# Shaping a minibinder for a VapC45 PIN-like domain

The target is a VapC45 PIN-like domain-containing protein from Actinomycetes.

Target sequence: MKLLLDENVPLPMARIVRLLLKHHVIEHVAELSGWAGTKDVELYTRAAADGFQIVVTNDTKQLSRPLEVAAIAESGLHRIEYRQNHKHGGLVGLGAAIATVCAGLPHTLTELDRAESQRLVSLNAVDPSQQNRLRIVDPASVPPKFWPVGSRK

Starting binder: GSSDREEAFFELAAELVEAIVEARENGDIDGSYEDLERAVQDLFDRYARNVDDEDEREMFQLLVDALLEVFRFQ

Predicted complex (target, then binder):
Amino acid sequence: MKLLLDENVPLPMARIVRLLLKHHVIEHVAELSGWAGTKDVELYTRAAADGFQIVVTNDTKQLSRPLEVAAIAESGLHRIEYRQNHKHGGLVGLGAAIATVCAGLPHTLTELDRAESQRLVSLNAVDPSQQNRLRIVDPASVPPKFWPVGSRK
Amino acid sequence: GSSDREEAFFELAAELVEAIVEARENGDIDGSYEDLERAVQDLFDRYARNVDDEDEREMFQLLVDALLEVFRFQ
């Protein structure tokens, strides 16, 4: 699959993601000429037009913004989010985010390879229990608050 | 500055991930988990020499544990 890491994902994370997902194409917005500064609404439209299938972000507030939710829904792209744990801050928070991505991302891609339609994925923060590493949602069945009616593509 | 510490942490994390991925591809994880764990421990020890914050060491150990779980069961 072809994944886009948005500007909120630290650029060095792209190296780690490429090591985890050697059979997938990984691009970061900062690596793509003319993509820097693309607003979230435009990002999903543009990513779909360029053949991306997945957007990865650490902006957990996108789904609280109606225009961004509509753009995500219309794009048909899978969306994977992770969060940086602010409890520890600094390198500890960064390490927790890296651990979260490493623990959840390979399994997520296995599940997305089998998905017949758009999925919204949240990678749970690092936890000793493996069964809590990710949450996968079919937005047609369990829509976020602002998810458009009949927006399945 | 502080960004130098973040870059060094990313480099250590990437080295760890690369070592685990290569051990898996070579079959070393299936036959010798102890050798993988030792290589990972050596990387952690190098990182720990430069870090005196117990929370940072704990979070790196969680990264190690999570990666070993991911690659052991694939």

All structures and binding changes here are computed from predicted interfaces, not measured.

## Contacts on binder helices 1 and 3

Is the binder mutation L63->Y predicted to be favourable or unfavourable for binding? Unfavourable. L63, in helix 3, only grazes target I98 and A99, and with tyrosine the model finds no reliable binding arrangement. The longer, rigid ring may not fit there.

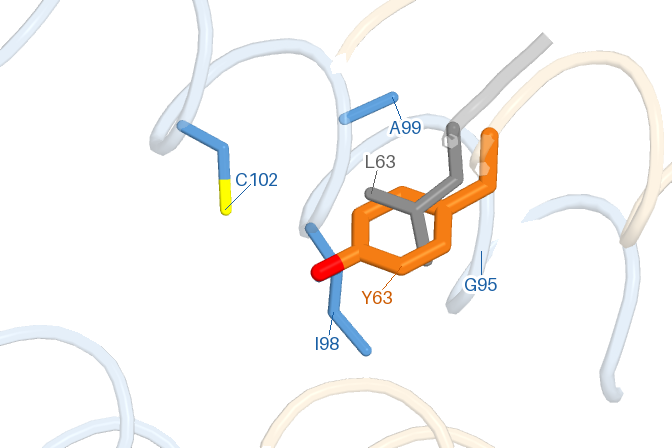
L63->Y laid onto the earlier design's pose near target G95, I98, A99 and C102, with the old side chain gray, the new one orange and target residues blue. In every panel, a dashed line is a polar contact in that particular model; only those that persist from model to model count as bonds in the text.

What is the predicted verdict on M59->A: tighter, looser or the same? Tighter, and this variant becomes the current lead. In helix 3, methionine rests on target V92, whereas alanine meets both L91 and V92. Binder L62, L67 and E69 gain contacts with target V92, A99 and P128 respectively, though binder F71 leaves target L20. A small side chain probably lets the helix settle closer.

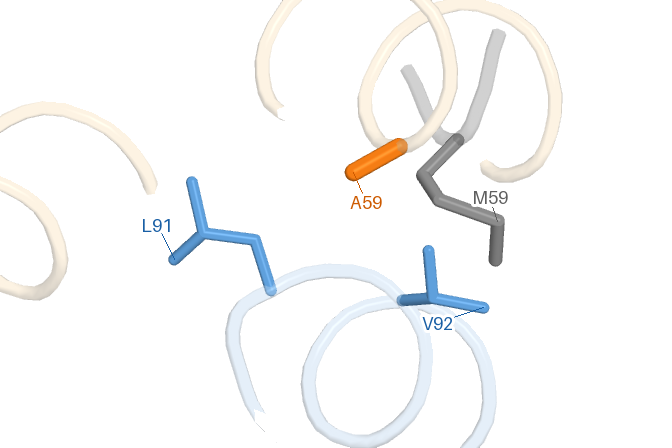
M59->A beside target L91 and V92, with the old binder laid onto the new pose.

Do E6->V, F9->D and E69->D together look like a gain or a loss for binding? A large predicted loss. In the current lead, E6 touches target L94, E69 touches target P128, and F9 lies across target L91, L94, G95 and I98. The variant has no dependable pose. Burying a charge in that nonpolar patch is a plausible cause, but this step cannot separate the mutations.

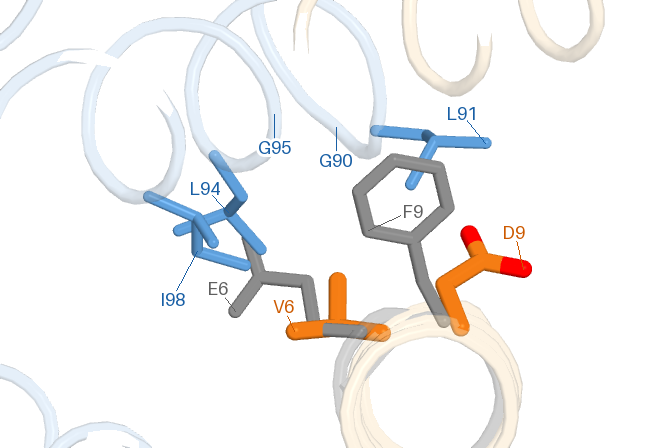
F9->D and E6->V near target G90, L91, L94, G95 and I98.

Is V17->A likely to make the binder stickier? No, it is predicted to be far less sticky. V17, in helix 1, sits against target L19, and the alanine variant cannot be placed with confidence. Trimming the valine's branches probably leaves a gap in the hydrophobic packing.

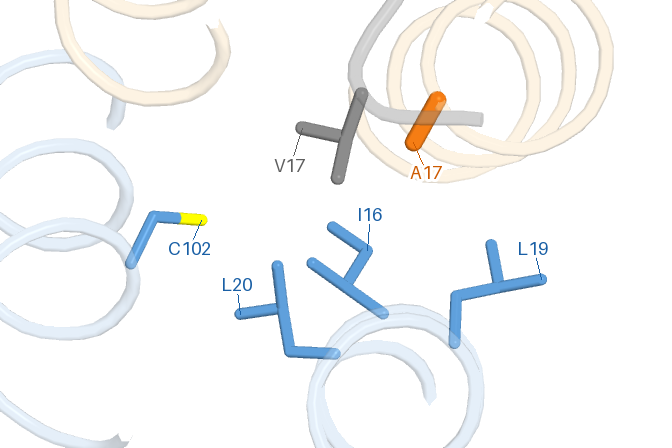
V17->A near target I16, L19, L20 and C102.

Is the E56->Q variant a stronger binder than the current lead? No, it is predicted to be about equivalent, and is not kept. Both side chains lean on target L91 from helix 3, suggesting that this contact does not need the charge.

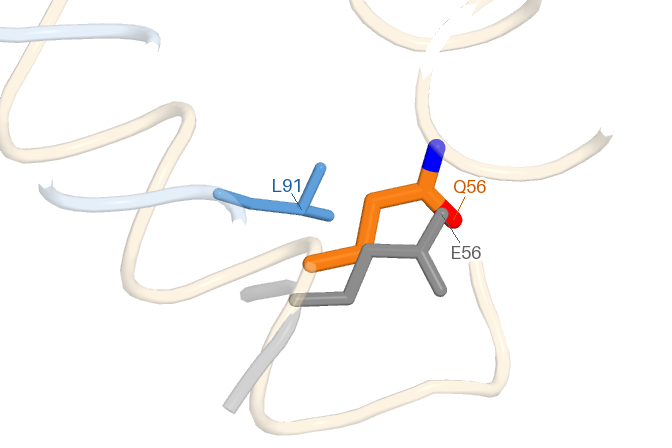
E56->Q beside target L91.

## Helix 1 and its surroundings

If the current lead carried F9->M and A14->D, how would its affinity compare? Predicted affinity is roughly unchanged, so neither is kept. Methionine holds target L91, L94 and G95 but lets go of I98, which binder A13 now touches. D14 keeps alanine's contact with target R15 and adds a salt bridge to it. Binder R5 and V17 also reach target L91 and L20 respectively. Both mutations may be harmless, or their effects may cancel.

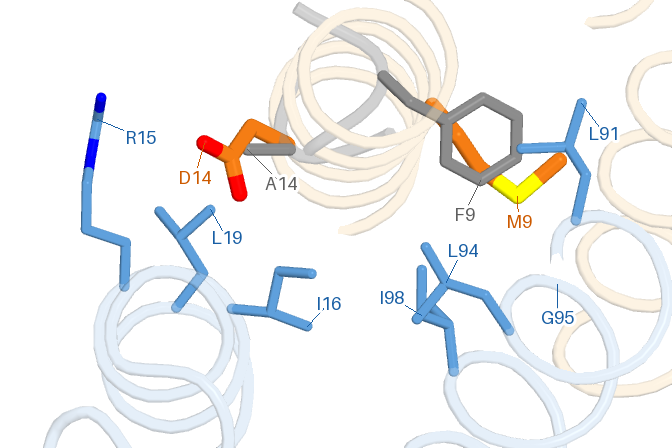
F9->M and A14->D among target R15, I16, L19, L91, L94, G95 and I98.

Are E7->L, D45->Q and E69->A together favourable or unfavourable? Neither; the prediction looks neutral, and the current lead stands. L7 gains a contact with target P12, A69 gives up target P128, and position 45 in helix 2 has no lasting contact either way. The result may be an even trade at the rim.

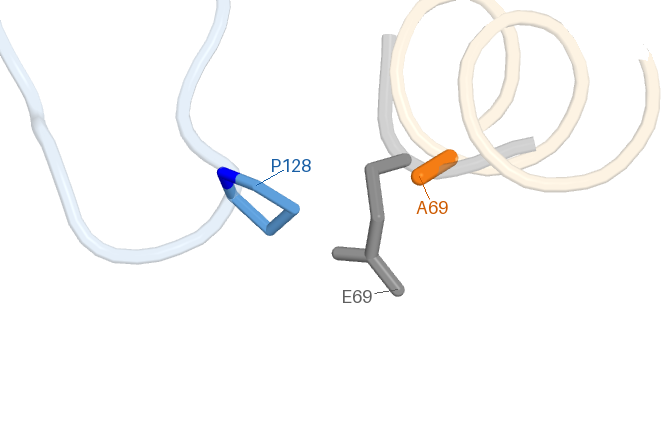
E69->A near target P128.

Does A14->L make binding tighter, looser or the same? About the same in the model, so alanine stays. Leucine extends the contact from target R15 to I16 and L19, while R15's salt bridge passes from binder E18 to E11. More contact does not necessarily mean a better design.

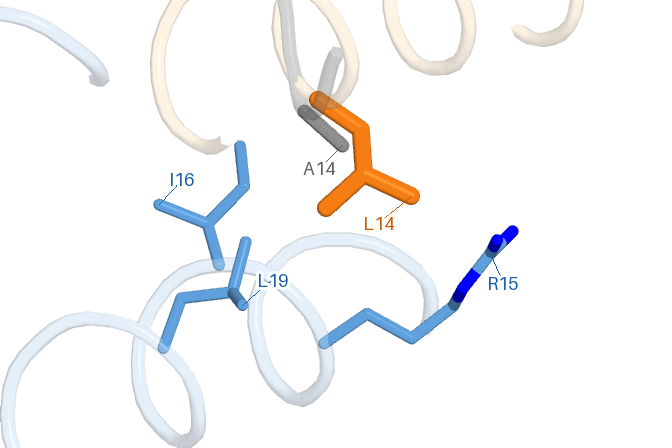
A14->L beside target R15, I16 and L19.

Would you call F9->G with L62->M a gain or a loss? Seemingly a heavy loss, by the prediction. F9 covers the patch around target L94 and L62 touches target V92, but the variant finds no convincing pose. Glycine removes the ring and tends to weaken helices, making it the likelier culprit, although neither mutation is tested alone.

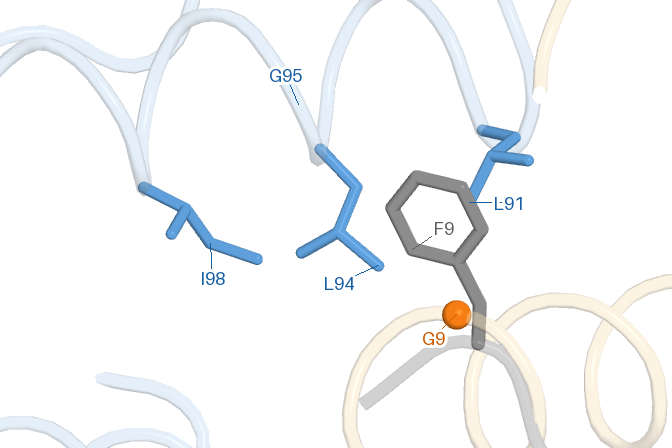
F9->G near target L91, L94, G95 and I98.

Are V17->W and L63->N likely to make the binder stickier? No, the model expects it to be much less sticky. V17 meets target L19, and L63 now meets target G95 and I98. With both replaced, the pose becomes uncertain. Tryptophan may crowd its site and asparagine may be too polar for its neighbours; either could be responsible.

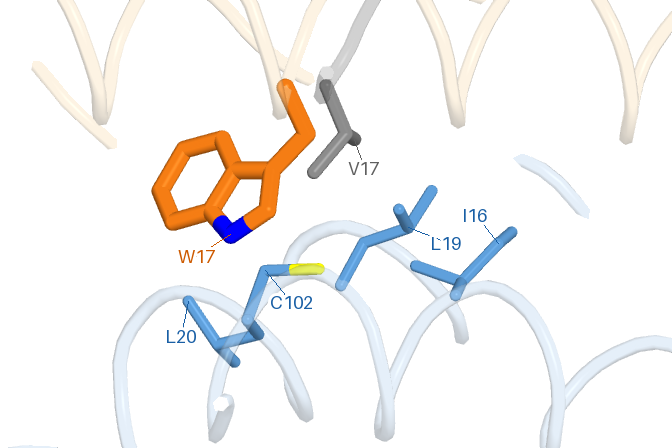
V17->W near target I16, L19, L20 and C102.

Does E11->P give a stronger binder than the current lead? No, a weaker one is predicted. E11 only brushes target R15, and proline makes no stable contact. Binder R5 and E25 gain packing on target L91 and K22, but binder L63 and L67 lose target G95 and A99. Proline lacks the backbone hydrogen a helix needs, so it may distort helix 1 and shift the interface.

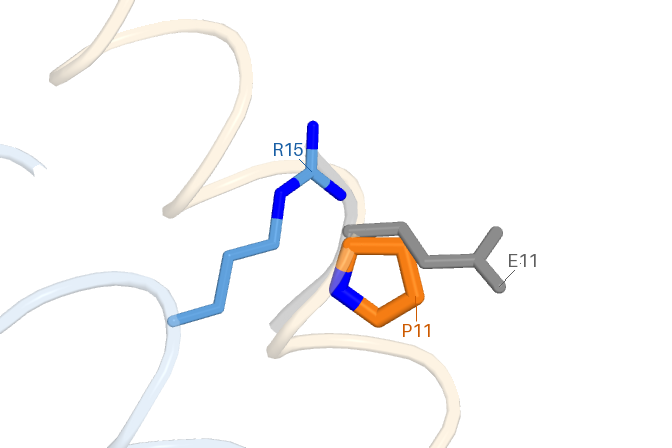
E11->P near target R15.

## Along helix 3

Imagine the current lead with only A59->F changed: how would its affinity compare? The computed affinity is lower. Phenylalanine keeps target V92 but loses L91. Binder L62, L63 and E69 come away from target V92, I98 and P128, although binder F71 regains target L20. This largely undoes the contact changes seen with alanine, suggesting that bulk props the helix away.

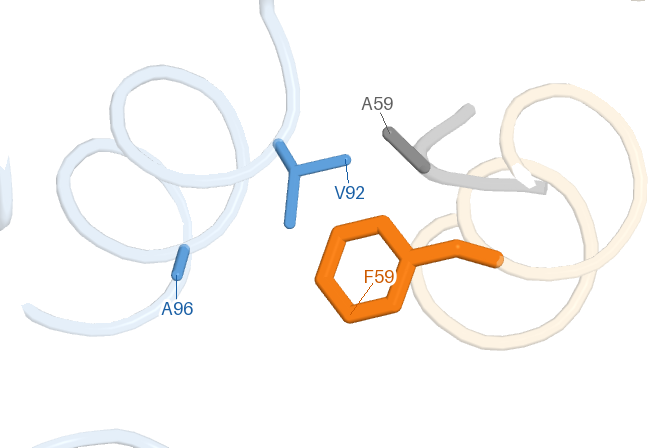
A59->F near target V92 and A96, with the old binder laid onto the new pose.

Is E69->D alone favourable or unfavourable? It is predicted to be about neutral, and is left behind. Glutamate lies against target P128, while the shorter aspartate just skims P128 and R133. Binder L63 gains target A99 as binder L62 loses target V92. This tolerance points to E6->V, F9->D or both as the cause of the earlier large loss.

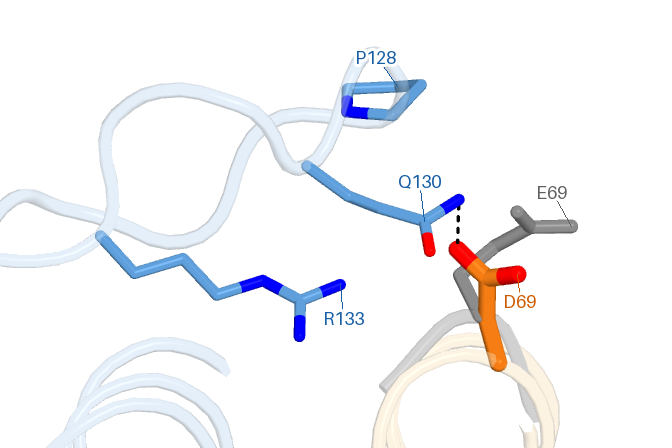
E69->D near target P128, Q130 and R133.

What is the verdict on A66->N with V70->I: tighter, looser or the same? Tighter in the model, and both enter the current lead. A66 hardly reaches target A99, whereas N66 rests on target V126. I70 keeps valine's contacts with target A103 and V126 and adds A99. Its extra carbon may fill space beside the small alanines, but the gain belongs to the pair.

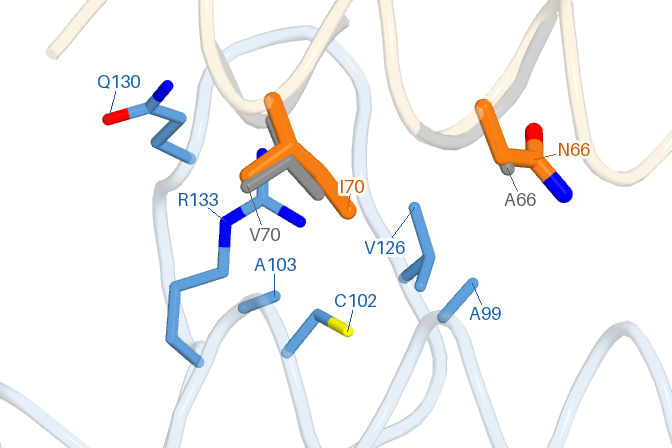
V70->I and A66->N among target A99, C102, A103, V126, Q130 and R133.

Is A59->M, restoring the starting residue, a gain or a loss? A large computed loss. Alanine nestles against target L91 and V92, and methionine now leaves no trustworthy pose. The starting design accommodates it, so N66 and I70 may favour a closer fit with less room for a long side chain.

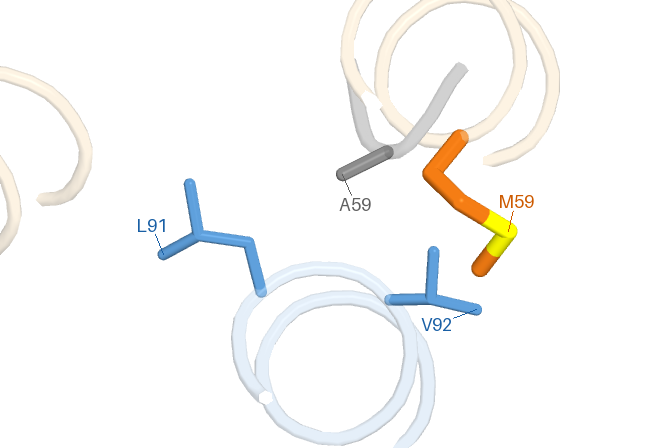
A59->M laid onto the earlier design's pose beside target L91 and V92.

Is F60->Y likely to make the binder stickier? Yes, it is predicted to be stickier, and becomes the current lead. F60 has no persistent target contact, while tyrosine reaches target L91. Binder V17 gains target L20, though binder L63 and L67 lose target G95 and A99. No hydrogen bond to the target appears for the hydroxyl, so the benefit may come from added reach or a small repositioning.

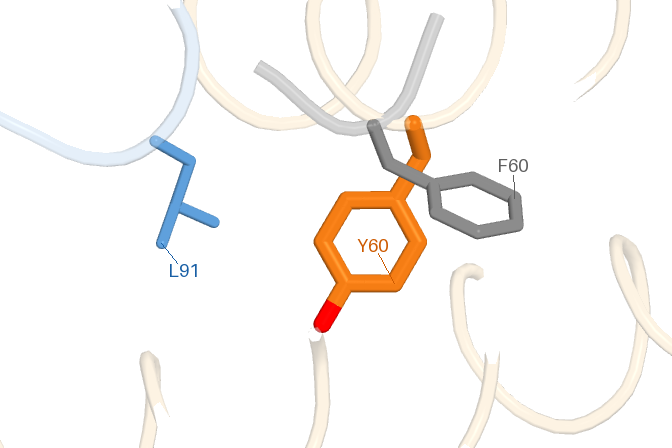
F60->Y beside target L91.

## Around target L91, L94 and C102

Is the E6->A variant stronger than the current lead? No, it is modelled as weaker. Glutamate lies along target L94, while alanine scarcely touches L91 and L94. The carbon stem of a charged side chain can supply useful packing, which alanine is probably too short to match.

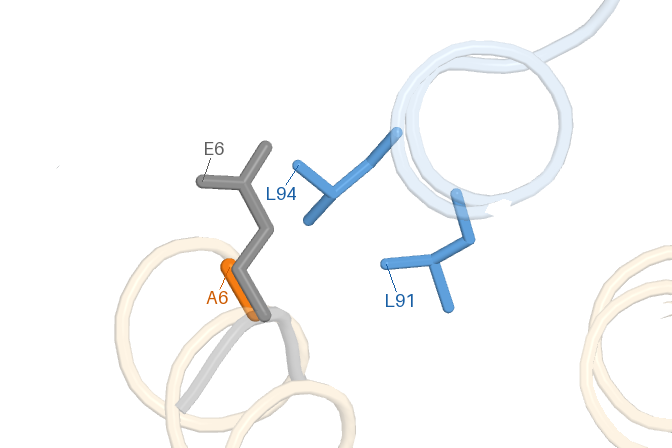
E6->A near target L91 and L94.

Suppose only I70->Y is changed: how would affinity compare? Predicted affinity is far lower. Isoleucine sits on target A99 and A103. Tyrosine touches C102 and A103 and hydrogen-bonds to the C102 backbone, but loses A99. Binder Y60 also leaves target L91, and binder F71 leaves target L20 and C102. The ring probably displaces more good packing than its hydrogen bond repays.

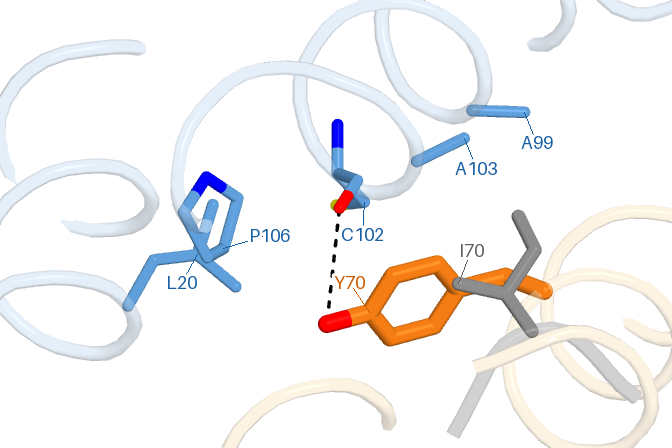
I70->Y among target L20, A99, C102, A103 and P106.

Are L16->V, E56->D and Q61->H together favourable or unfavourable? Favourable in the prediction, and all are kept. D56 touches target L91 as glutamate does, and binder positions 16 and 61 make no regular target contact before or after. Binder I70 gains target C102, while Y60 and F71 lose the same contacts as in the previous step. The contacts do not explain this improvement, and no single mutation can be credited.

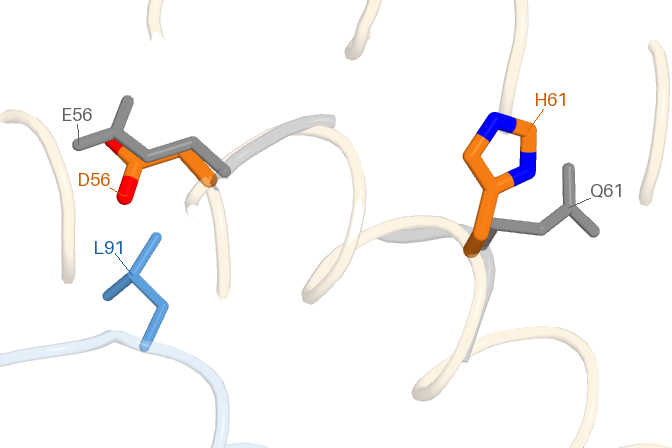
E56->D and Q61->H, with target L91.

## What the target wants

The best design carries L16->V, E56->D, M59->A, F60->Y, Q61->H, A66->N and V70->I. It has a confidently modelled interface and is predicted to bind far better than the start.

Final binder: GSSDREEAFFELAAEVVEAIVEARENGDIDGSYEDLERAVQDLFDRYARNVDDEDDREAYHLLVDNLLEIFRFQ

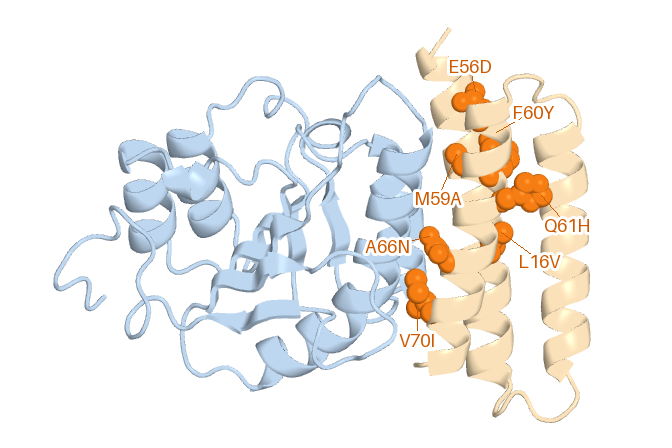
The final complex, with the target pale blue, the binder pale orange and side chains that differ from the start as orange spheres.

The predictions favor two binder helices fitted closely to a mostly nonpolar surface. On helix 1, they favor a large hydrophobe at position 9 over target L91, L94, G95 and I98, a side chain long enough at 6 to reach target L94, and valine at 17 against target I16, L19 and L20. Binder F10 spans target P10, P12, M13, I16, L94 and I98, while binder E18 and E25 pair with target R15 and K22, though these three are never varied.

On helix 3, the predictions favor alanine at 59 against target L91 and V92, leucine at 63 against target I98, and a medium branched hydrophobe at 70 against target A99, C102 and A103. They also prefer tyrosine at 60, although its target contact does not persist. Binder positions 14, 56 and 69 appear forgiving.

The changes to avoid, by these predictions, are bulk at 59, tyrosine at 63 or 70, alanine at 6 or 17, proline within helix 1, and probably aspartate or glycine at 9.